The target is the toxin CcdB from Pantoea: MQFDVFSHKNSNPYPLLIEVQSDIIDLPGRRVMVPLVHHESFSEKVSNDLCPEIRINNETYRAVIYAIGTVPERFLTEVVGDVSHHGNEIKDALYRMIWGF

The starting antibody Fv, numbered sequentially along each chain: VH: EVQLQQSGAELVKPGASVKLSCTASGFDIDDFVMHWVKQRPEQGLEWIGRIDPDLNDTKYDPKFQGKATITADTSSNTAYLQLSSLTSEDTAVYYCARSPYLDYWGQGTTLTVSS VL: DIVLTQSQKFMSTSVGDRVSVTCKASQNVRKYLAWYQQKPGQSPKALIYSASKRHSGVPDRFTGSGSGTDFTLTISNVQSEDLAEYFCQQYLSLPWTFGGGTKLEIK

Modelled complex:
């Protein structure tokens, strides 16, 4: 479901992914995902506005909006979190990337 | 065509071990997560565990920890379930299935543990 | 563990009828619920995933509905080949768990 966090079967370089696809949209066999990178591993040639901070349990990640893409559903192994409380931050970053404001 | 072909029925004595196999055709198990499920008439369907073959990563229902060992051999496109220290409670039909959810299932292997 | 309860263990219906199989989860599983069909002497086959999406090749007369804790599989225009046991399954969290099953008989 939208804003669920999944573990990724092919975890390198992105072990965790956020589903950003609307629950109304059906893409057979694929999901639109934004990768998460652990905050301490995040290296920052890109504006922080495009990489919002996401907390999962006691760890901080960066949502790498510019790395958005489709992932085969079979590669999404387990749900490990729900980040819907970051939904507005993720939406704002997507709007900024696509429409520039 | 996606198929999961399981090994034949087994009749074994209590205290023995058995290794069941599940060979895939029409896909590479390396691209999927492979699951094992136990079925008994009175207890229904029980998830045993799963393996991610490309990471060699396993997870089990705690009830099967120490009873079941799941392995995979990607070169033969085969997943395995080993059951140890067999008792009458292990008498069941065992299925392999693949992700996502459990979209395709093997035909099942009947295991009978009898003295 | 998330417990799935199918309160009706046994149901009887006639060809052409509409029947509904229910599944209740002990915890919110959102839409991470699948339905399986097991005909006598066969392995389970996937019918529904994500609460309401049909698996490839499943007839339109099978519809899934619900979210959270309450789920329903509806079979419209029941056919004689629909004689089977039907199971719900959650795949939100490990261990994955199944409902106890509902056996559908056709008169």
């Amino acid at each position: 479901m939208q804003f669920d966090v999944f573990s990724h079967k092919n975890s390198n370089p992105y072990p965790l992914l956020i589903e950003v696809q609307s629950d109304i949209i059906d893409l057979p066999g694929r999901r639109v995902m934004v990768p998460l990178v652990h905050h301490e591993s995040f290296s920052e040639k890109v504006s922080n506005d495009l990489c919002p901070e996401i907390r999962i349990n006691n760890e901080t990640y960066r949502a790498v909006i510019y790395a958005i893409g489709t992932v085969p559903e079979r590669f999404l192994t387990e749900v490990v979190g729900d980040v819907s409380h970051h939904g507005n931050e993720i939406k704002d970053a997507l709007y900024r990337m696509i429409w520039g404001f | 065509e996606v198929q999961l072909q399981q090994s034949g029925a087994e009749l074994v004595k209590p205290g023995a071990s058995v290794k069941l196999s599940c060979t895939a055709s029409g896909f590479d198990i390396d691209d999927f997560v492979m699951h094992w499920v136990k079925q008994r008439p009175e207890q229904g369907l029980e998830w045993i565990g799963r393996i991610d073959p490309d990471l060699n990563d396993t997870k089990y229902d705690p009830k099967f920890q120490g009873k079941a060992t799941i392995t995979a051999d990607t070169s033969s496109n085969t997943a395995y379930l080993q059951l140890s220290s067999l008792t009458s409670e292990d008498t069941a039909v065992y299925y392999c299935a693949r992700s996502p959810y459990l979209d395709y299932w093997g035909q099942g292997t009947t295991l009978t543990v009898s003295s | 563990d998330i417990v799935l309860t199918q309160s009706q263990k046994f149901m009887s219906t006639s060809v052409g009828d509409r029947v509904s199989v229910t599944c209740k989860a002990s915890q919110n599983v959102r839409k991470y619920l699948a339905w399986y069909q097991q005909k006598p002497g066969q392995s389970p086959k996937a019918l529904i995933y994500s609460a309401s999406k049909r698996h490839s090749g499943v007839p339109d007369r099978f519809t899934g509905s619900g979210s959270g804790t309450d789920f329903t599989l509806t079979i419209s225009n029941v056919q004689s080949e629909d004689l089977a046991e039907y199971f719900c399954q959650q795949y939100l969290s490990l261990p994955w768990t199944f409902g106890g099953g509902t056996k559908l008989e056709i008169k």

All structures and binding changes described here are computed predictions, not lab measurements.

## Variant 1: VH 50 and VL 92

With VH Arg50→Asn and VL Leu92→Trp, predicted affinity is lower than for the starting design, our baseline. In CDR-H2, Arg50 forms a salt bridge with target Glu78, which a short, neutral Asn cannot replace. In CDR-L3, Leu92 rests against target Val79, where Trp may be too bulky. The variant has no reliably modelled binding position, so both explanations are inferred from the old contacts.

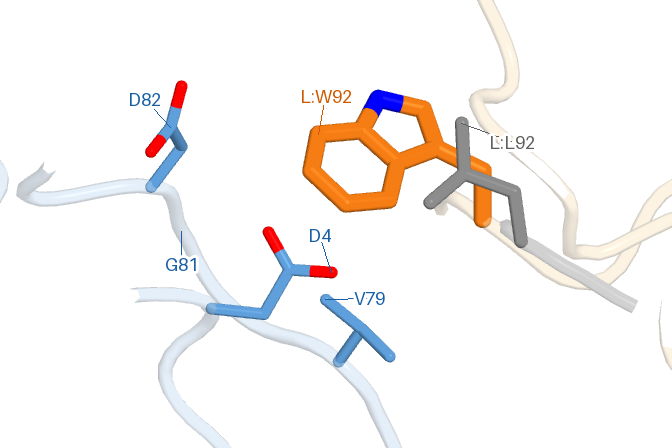
VL Leu92→Trp near target Asp4, Val79 and Asp82, with the old side chain gray, the new one orange and target residues blue. The close-ups each come from a single predicted structure, whose polar contacts are dashed; only those that persist from model to model count as bonds in the text.

## Variant 2: VH 33 and VL 30

VH Val33→Ser plus VL Arg30→Trp underperforms badly in silico. Val33, in CDR-H1, only grazes target Lys9 and Thr77. Arg30, in CDR-L1, lies against target Met1 and pairs with Asp4 and Asp82, acidic residues on the target's strands. Losing that charge pairing is the likelier cause, though the edits are not separated and the new complex is uncertain.

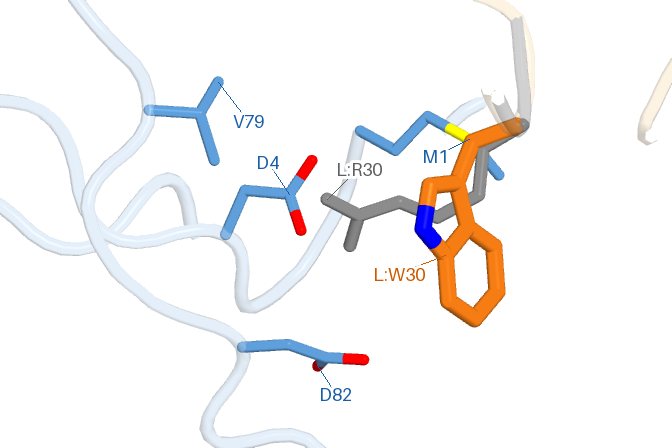
VL Arg30→Trp, overlaid on the baseline pose, with target Met1, Asp4, Val79 and Asp82.

## Variant 3: VH 31 and VL 30

Combining VH Asp31→Gly with VL Arg30→Asp is predicted to be strongly deleterious. Asp31, in CDR-H1, has only glancing contact with target Lys9, Arg74 and Phe75. The VL edit puts a negative charge where target Asp4 and Asp82 had a positive partner. Repulsion is plausible, and Gly may also loosen CDR-H1, but no dependable pose emerges to check either idea.

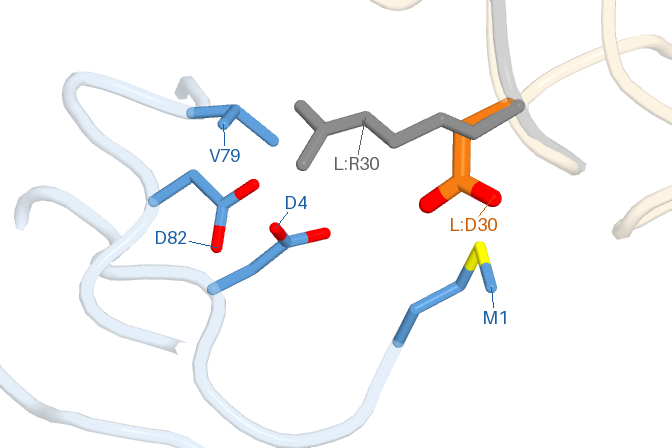
VL Arg30→Asp, superposed on the baseline pose, beside target Met1, Asp4, Val79 and Asp82.

## Variant 4: VH 30

VH Asp30→Leu makes the antibody less likely to bind, by the model. This CDR-H1 residue hydrogen-bonds to target Lys9 through its backbone, which Leu could also do, so the contact does not explain the result. The variant's placement is uncertain; perhaps Asp supports the loop's shape or offers a favorable charge near the lysine.

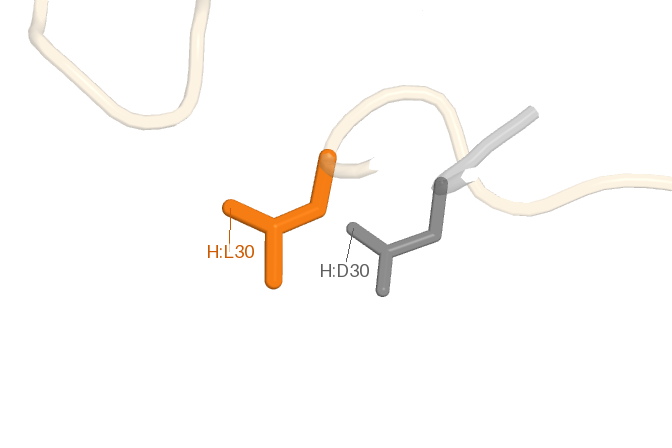
VH Asp30→Leu, with no target residue near enough to be drawn.

## Variant 5: VH 30 and VL 32

The pair VH Asp30→Gly and VL Tyr32→Phe is predicted to be harmful. Tyr32, in CDR-L1, packs against target Asp4, Phe6 and Val79 and hydrogen-bonds to Asp4 and the Met1 backbone. Phe keeps the ring but lacks the hydroxyl for such bonds. The model cannot place this variant with confidence, and losing VH Asp30 may contribute too.

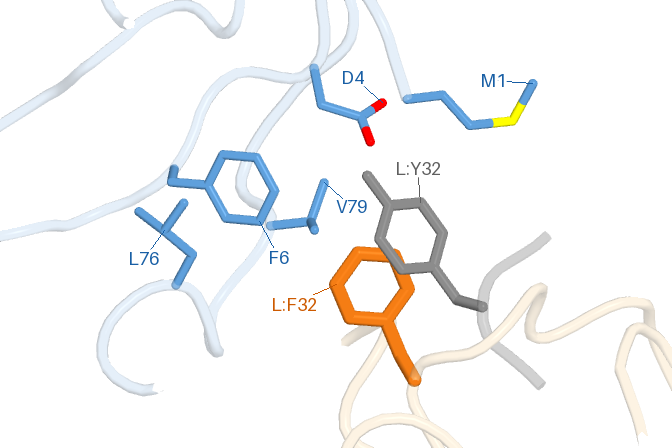
VL Tyr32→Phe among target Met1, Asp4, Phe6, Leu76 and Val79.

## Variant 6: VL 49 and VL 53

VL Tyr49→Gly with VL Lys53→Leu lowers predicted affinity. Framework Tyr49 just brushes target Glu73, while Lys53, in CDR-L2, makes a salt bridge with target Asp26 despite sitting near the like-charged Arg31. Leu would remove both the attraction and the repulsion, and Gly could leave a gap beside the loops. Without a trustworthy pose, the cause stays open.

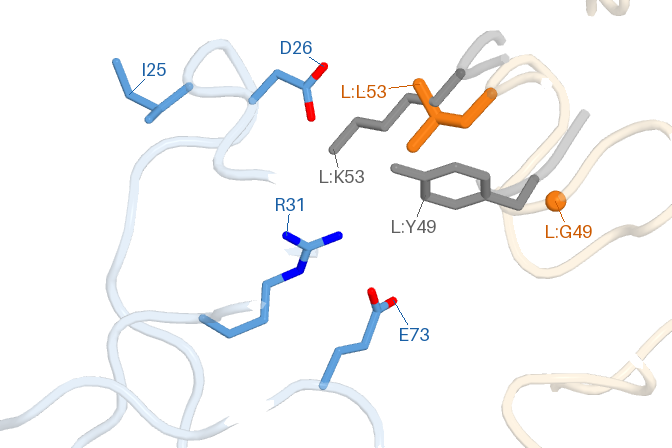
VL Lys53→Leu and Tyr49→Gly with target Ile25, Asp26, Arg31 and Glu73.

## Variant 7: VL 30 and VL 53

Predicted affinity is much lower with VL Arg30→Leu and VL Lys53→Arg, and the binding position is unresolved. Arg53 retains the charge that pairs with target Asp26, whereas Leu30 cannot form salt bridges with target Asp4 and Asp82. Trp, Asp and Leu at VL 30 have each accompanied a large drop, which suggests a need for positive charge, although each came with another edit.

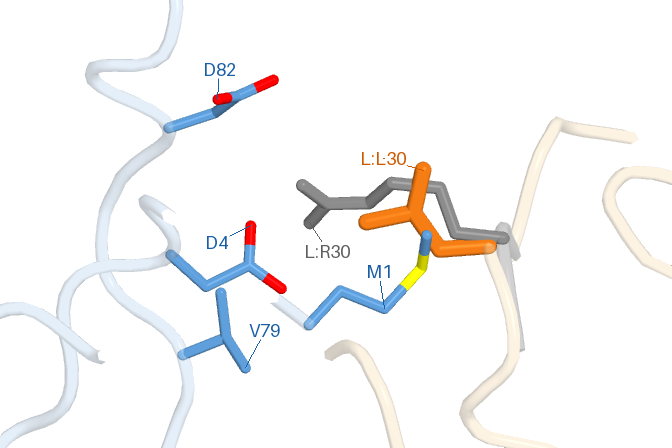
VL Arg30→Leu, laid over the baseline pose, with target Met1, Asp4, Val79 and Asp82.

## Variant 8: VH 59 and VL 53

The variant carrying VH Lys59→Asn and VL Lys53→Asn underperforms in silico. Lys59, in CDR-H2, is at the fringe of target Glu78, and Lys53 pairs with target Asp26. Both edits remove a positive charge near an acid, which may weaken attraction, though the modelled complex is too uncertain to show it.

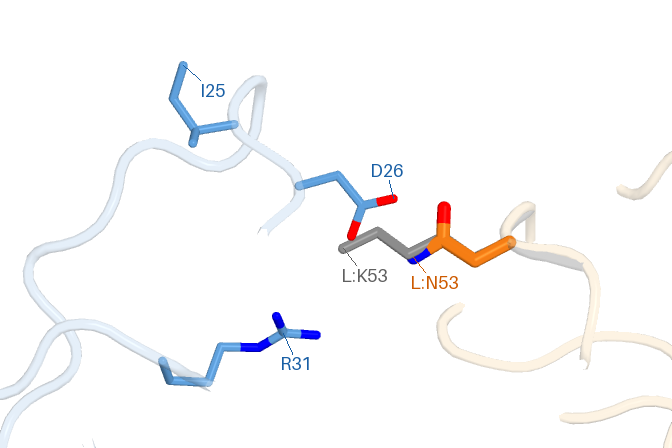
VL Lys53→Asn, aligned onto the baseline pose, near target Ile25, Asp26 and Arg31.

## Variant 9: VL 53 and VL 92

VL Lys53→Phe together with VL Leu92→Met is predicted to be deleterious. Phe cannot keep the salt bridge to target Asp26, and flexible Met may fit target Val79 less snugly than Leu does. No convincing pose is available to distinguish these possibilities.

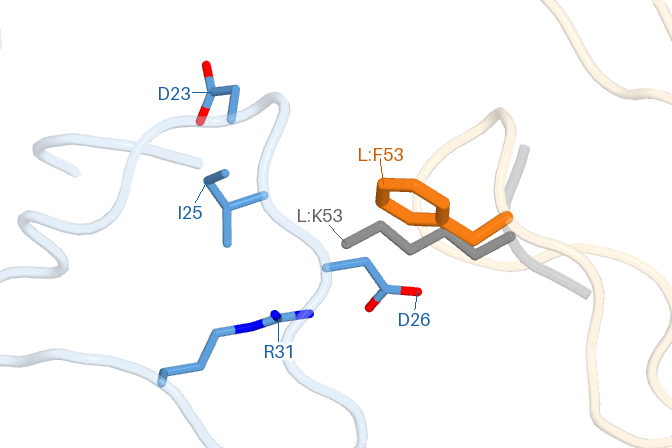
VL Lys53→Phe beside target Asp23, Ile25, Asp26 and Arg31.

## Variant 10: VH 99 and VL 92

After VH Ser99→Ala and VL Leu92→Ile, the model finds binding less likely and settles on no clear arrangement. Ser99, in CDR-H3, has no consistent target contact in the baseline, though its hydroxyl could support the loop. Ile branches closer to the backbone than Leu and may meet target Val79 differently. The contacts offer no firm explanation.

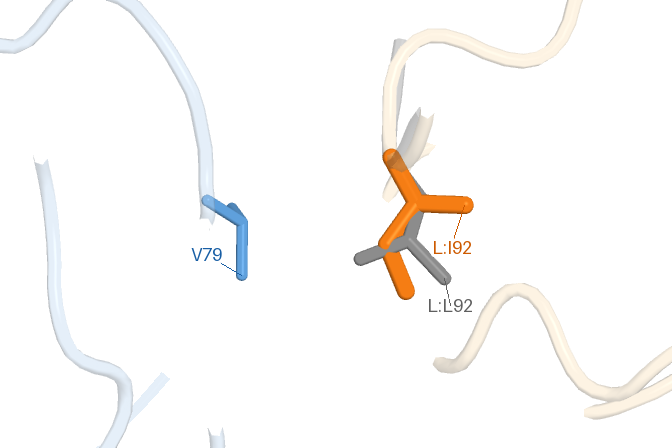
VL Leu92→Ile next to target Val79.

## Variant 11: VH 30 and VH 31

VH Asp30→Gly and VH Asp31→Asn together reduce predicted affinity. The baseline shows only Asp30's backbone bond to target Lys9 and light contact from Asp31, and the variant's pose is unreliable. Stripping negative charge from a loop facing target Lys9 and Arg74 is a possible cause, consistent with the other edits at these positions.

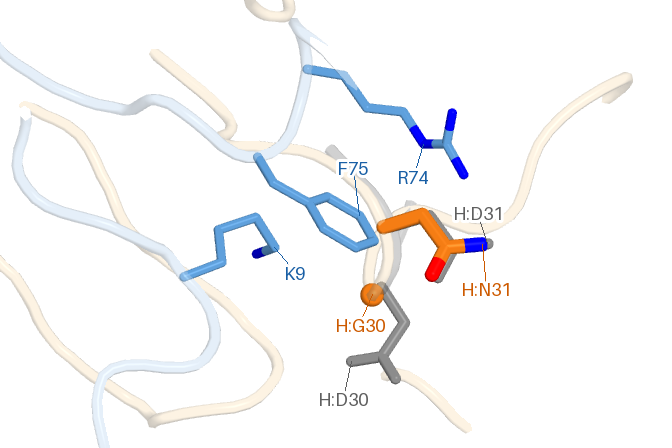
VH Asp30→Gly and Asp31→Asn near target Lys9, Arg74 and Phe75.

## Variant 12: VH 52 and VL 30

VH Asp52→Ser with VL Arg30→Lys outperforms the baseline in silico. In CDR-H2, Ser52 still packs against target Lys9 but trades Asp's salt bridge for a hydrogen bond to that residue's backbone. Lys30 preserves the salt bridges to target Asp4 and Asp82 and the Met1 contact, and adds packing against Asp4.

Elsewhere, VH Leu55 meets target Asn10, VH Ser99 bonds to the backbone of target Arg74, and VL Tyr32 packs against target Met1. The interface appears to settle more closely, though neither edit can be credited alone. Both join the baseline.

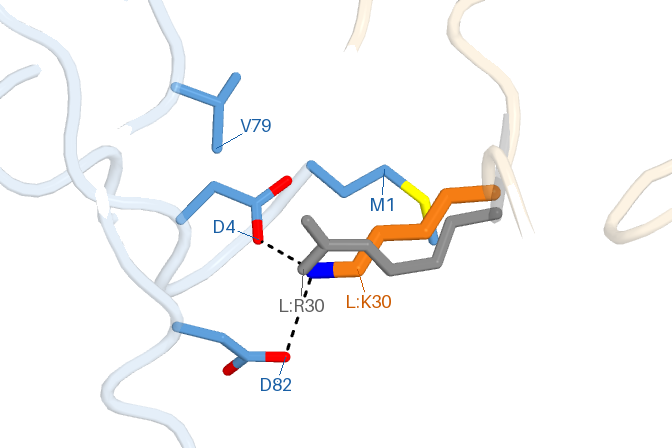
VL Arg30→Lys with target Met1, Asp4, Val79 and Asp82.

## Variant 13: VH 32

VH Phe32→Tyr is predicted to be beneficial. The CDR-H1 ring stays against Arg74, on a target helix, while the residue's backbone bond to target Lys9 disappears. The new contacts come from VH Tyr101 in CDR-H3, which now packs against and hydrogen-bonds to target Glu73. The added hydroxyl has no evident target partner, so the gain may come from a small shift in the loops. This edit is kept.

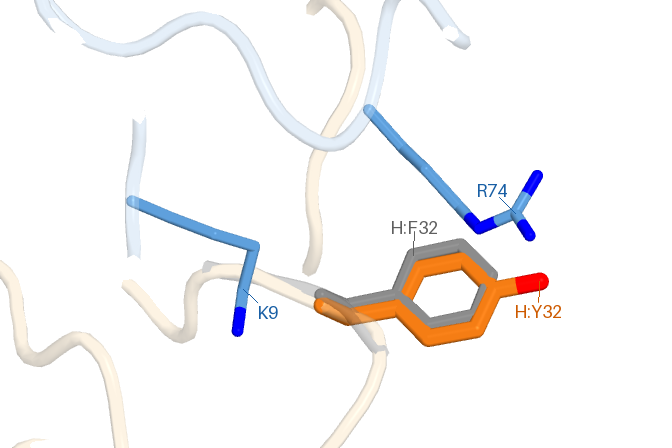
VH Phe32→Tyr beside target Lys9 and Arg74.

## Variant 14: VH 101

VH Tyr101→His is predicted to be neutral. His keeps the hydrogen bond to target Glu73 but gives up Tyr's packing there, suggesting that the polar contact matters more than ring size. The baseline retains Tyr101.

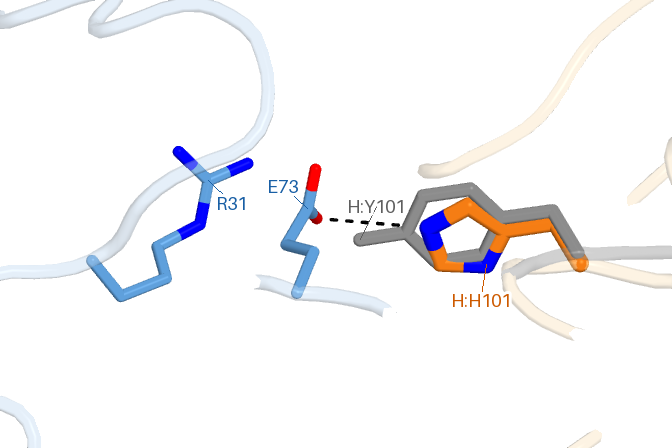
VH Tyr101→His with target Arg31 and Glu73.

## Variant 15: VH 55 and VH 101

Predicted affinity is higher when VH Leu55→Asn accompanies VH Tyr101→His. In CDR-H2, Asn55 exchanges Leu's packing against target Asn10 for a hydrogen bond to the Lys9 backbone, and VH Ser52 gains another bond to Lys9. His101 again bonds to target Glu73 without Tyr's packing. Since His101 alone makes little difference, Asn55 probably drives the gain, its amide suiting this polar target loop. Both edits are carried forward.

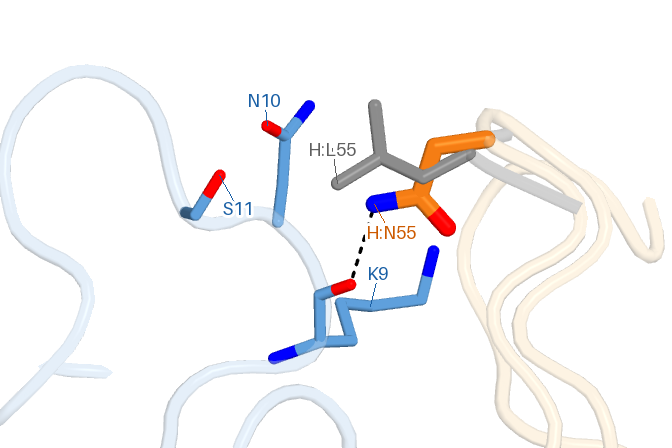
VH Leu55→Asn near target Lys9, Asn10 and Ser11.

## Variant 16: VH 54

VH Asp54→Trp is predicted to be harmful. In CDR-H2, Asp54 forms a salt bridge with target Lys9 and a hydrogen bond with Asn10, whereas Trp simply packs against target Lys9 and Thr77. VH Asp30 and Asp31 pick up salt bridges to Lys9, but other contacts go: VH Asp31's backbone bond to target Arg74, VH Val33's packing against Lys9 and VH Arg50's against Thr77. The large ring seems to disturb a well-fitted polar network, and Asp54 stays.

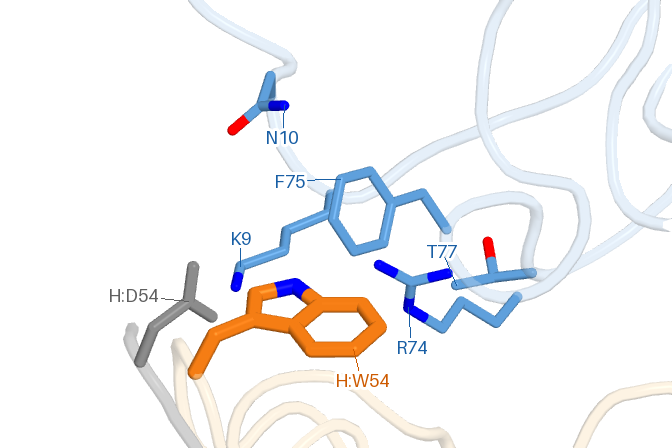
VH Asp54→Trp among target Lys9, Asn10, Arg74, Phe75 and Thr77.

## The resulting design

Variant 15 is the best overall, combining VH Phe32→Tyr, Asp52→Ser, Leu55→Asn and Tyr101→His with VL Arg30→Lys. Its interface is confidently modelled, and its predicted affinity is much higher than the starting design's.

Its sequence is: VH: EVQLQQSGAELVKPGASVKLSCTASGFDIDDYVMHWVKQRPEQGLEWIGRISPDNNDTKYDPKFQGKATITADTSSNTAYLQLSSLTSEDTAVYYCARSPHLDYWGQGTTLTVSS VL: DIVLTQSQKFMSTSVGDRVSVTCKASQNVKKYLAWYQQKPGQSPKALIYSASKRHSGVPDRFTGSGSGTDFTLTISNVQSEDLAEYFCQQYLSLPWTFGGGTKLEIK

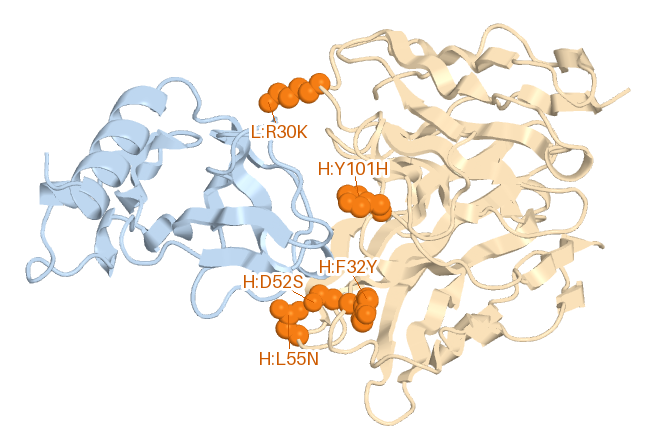
The whole final complex, with the target pale blue, the binder pale orange and side chains that differ from the start as orange spheres.

## What the predictions favor against CcdB

Around target Lys9 and Asn10, the predictions favor compact polar side chains: Ser at VH 52, Asp at VH 54 and Asn at VH 55, with Asp retained at VH 30. Along the target helix, VH Tyr32, Ser99 and Pro100 lie against Arg74, and VH 101 offers Glu73 a hydrogen bond from either Tyr or His.

Target Asp4 and Asp82 appear to want a positive residue at VL 30, with VL Tyr32 supplying both a ring and a hydroxyl nearby. The best design also keeps VH Arg50 opposite target Glu78, VL Lys53 opposite Asp26 and VL Leu92 against Val79, although these were only changed alongside other edits.

Above all, the predictions argue against a hydrophobic or acidic residue at VL 30. They also disfavor Trp at VH 54 and removing the acid at VH 30.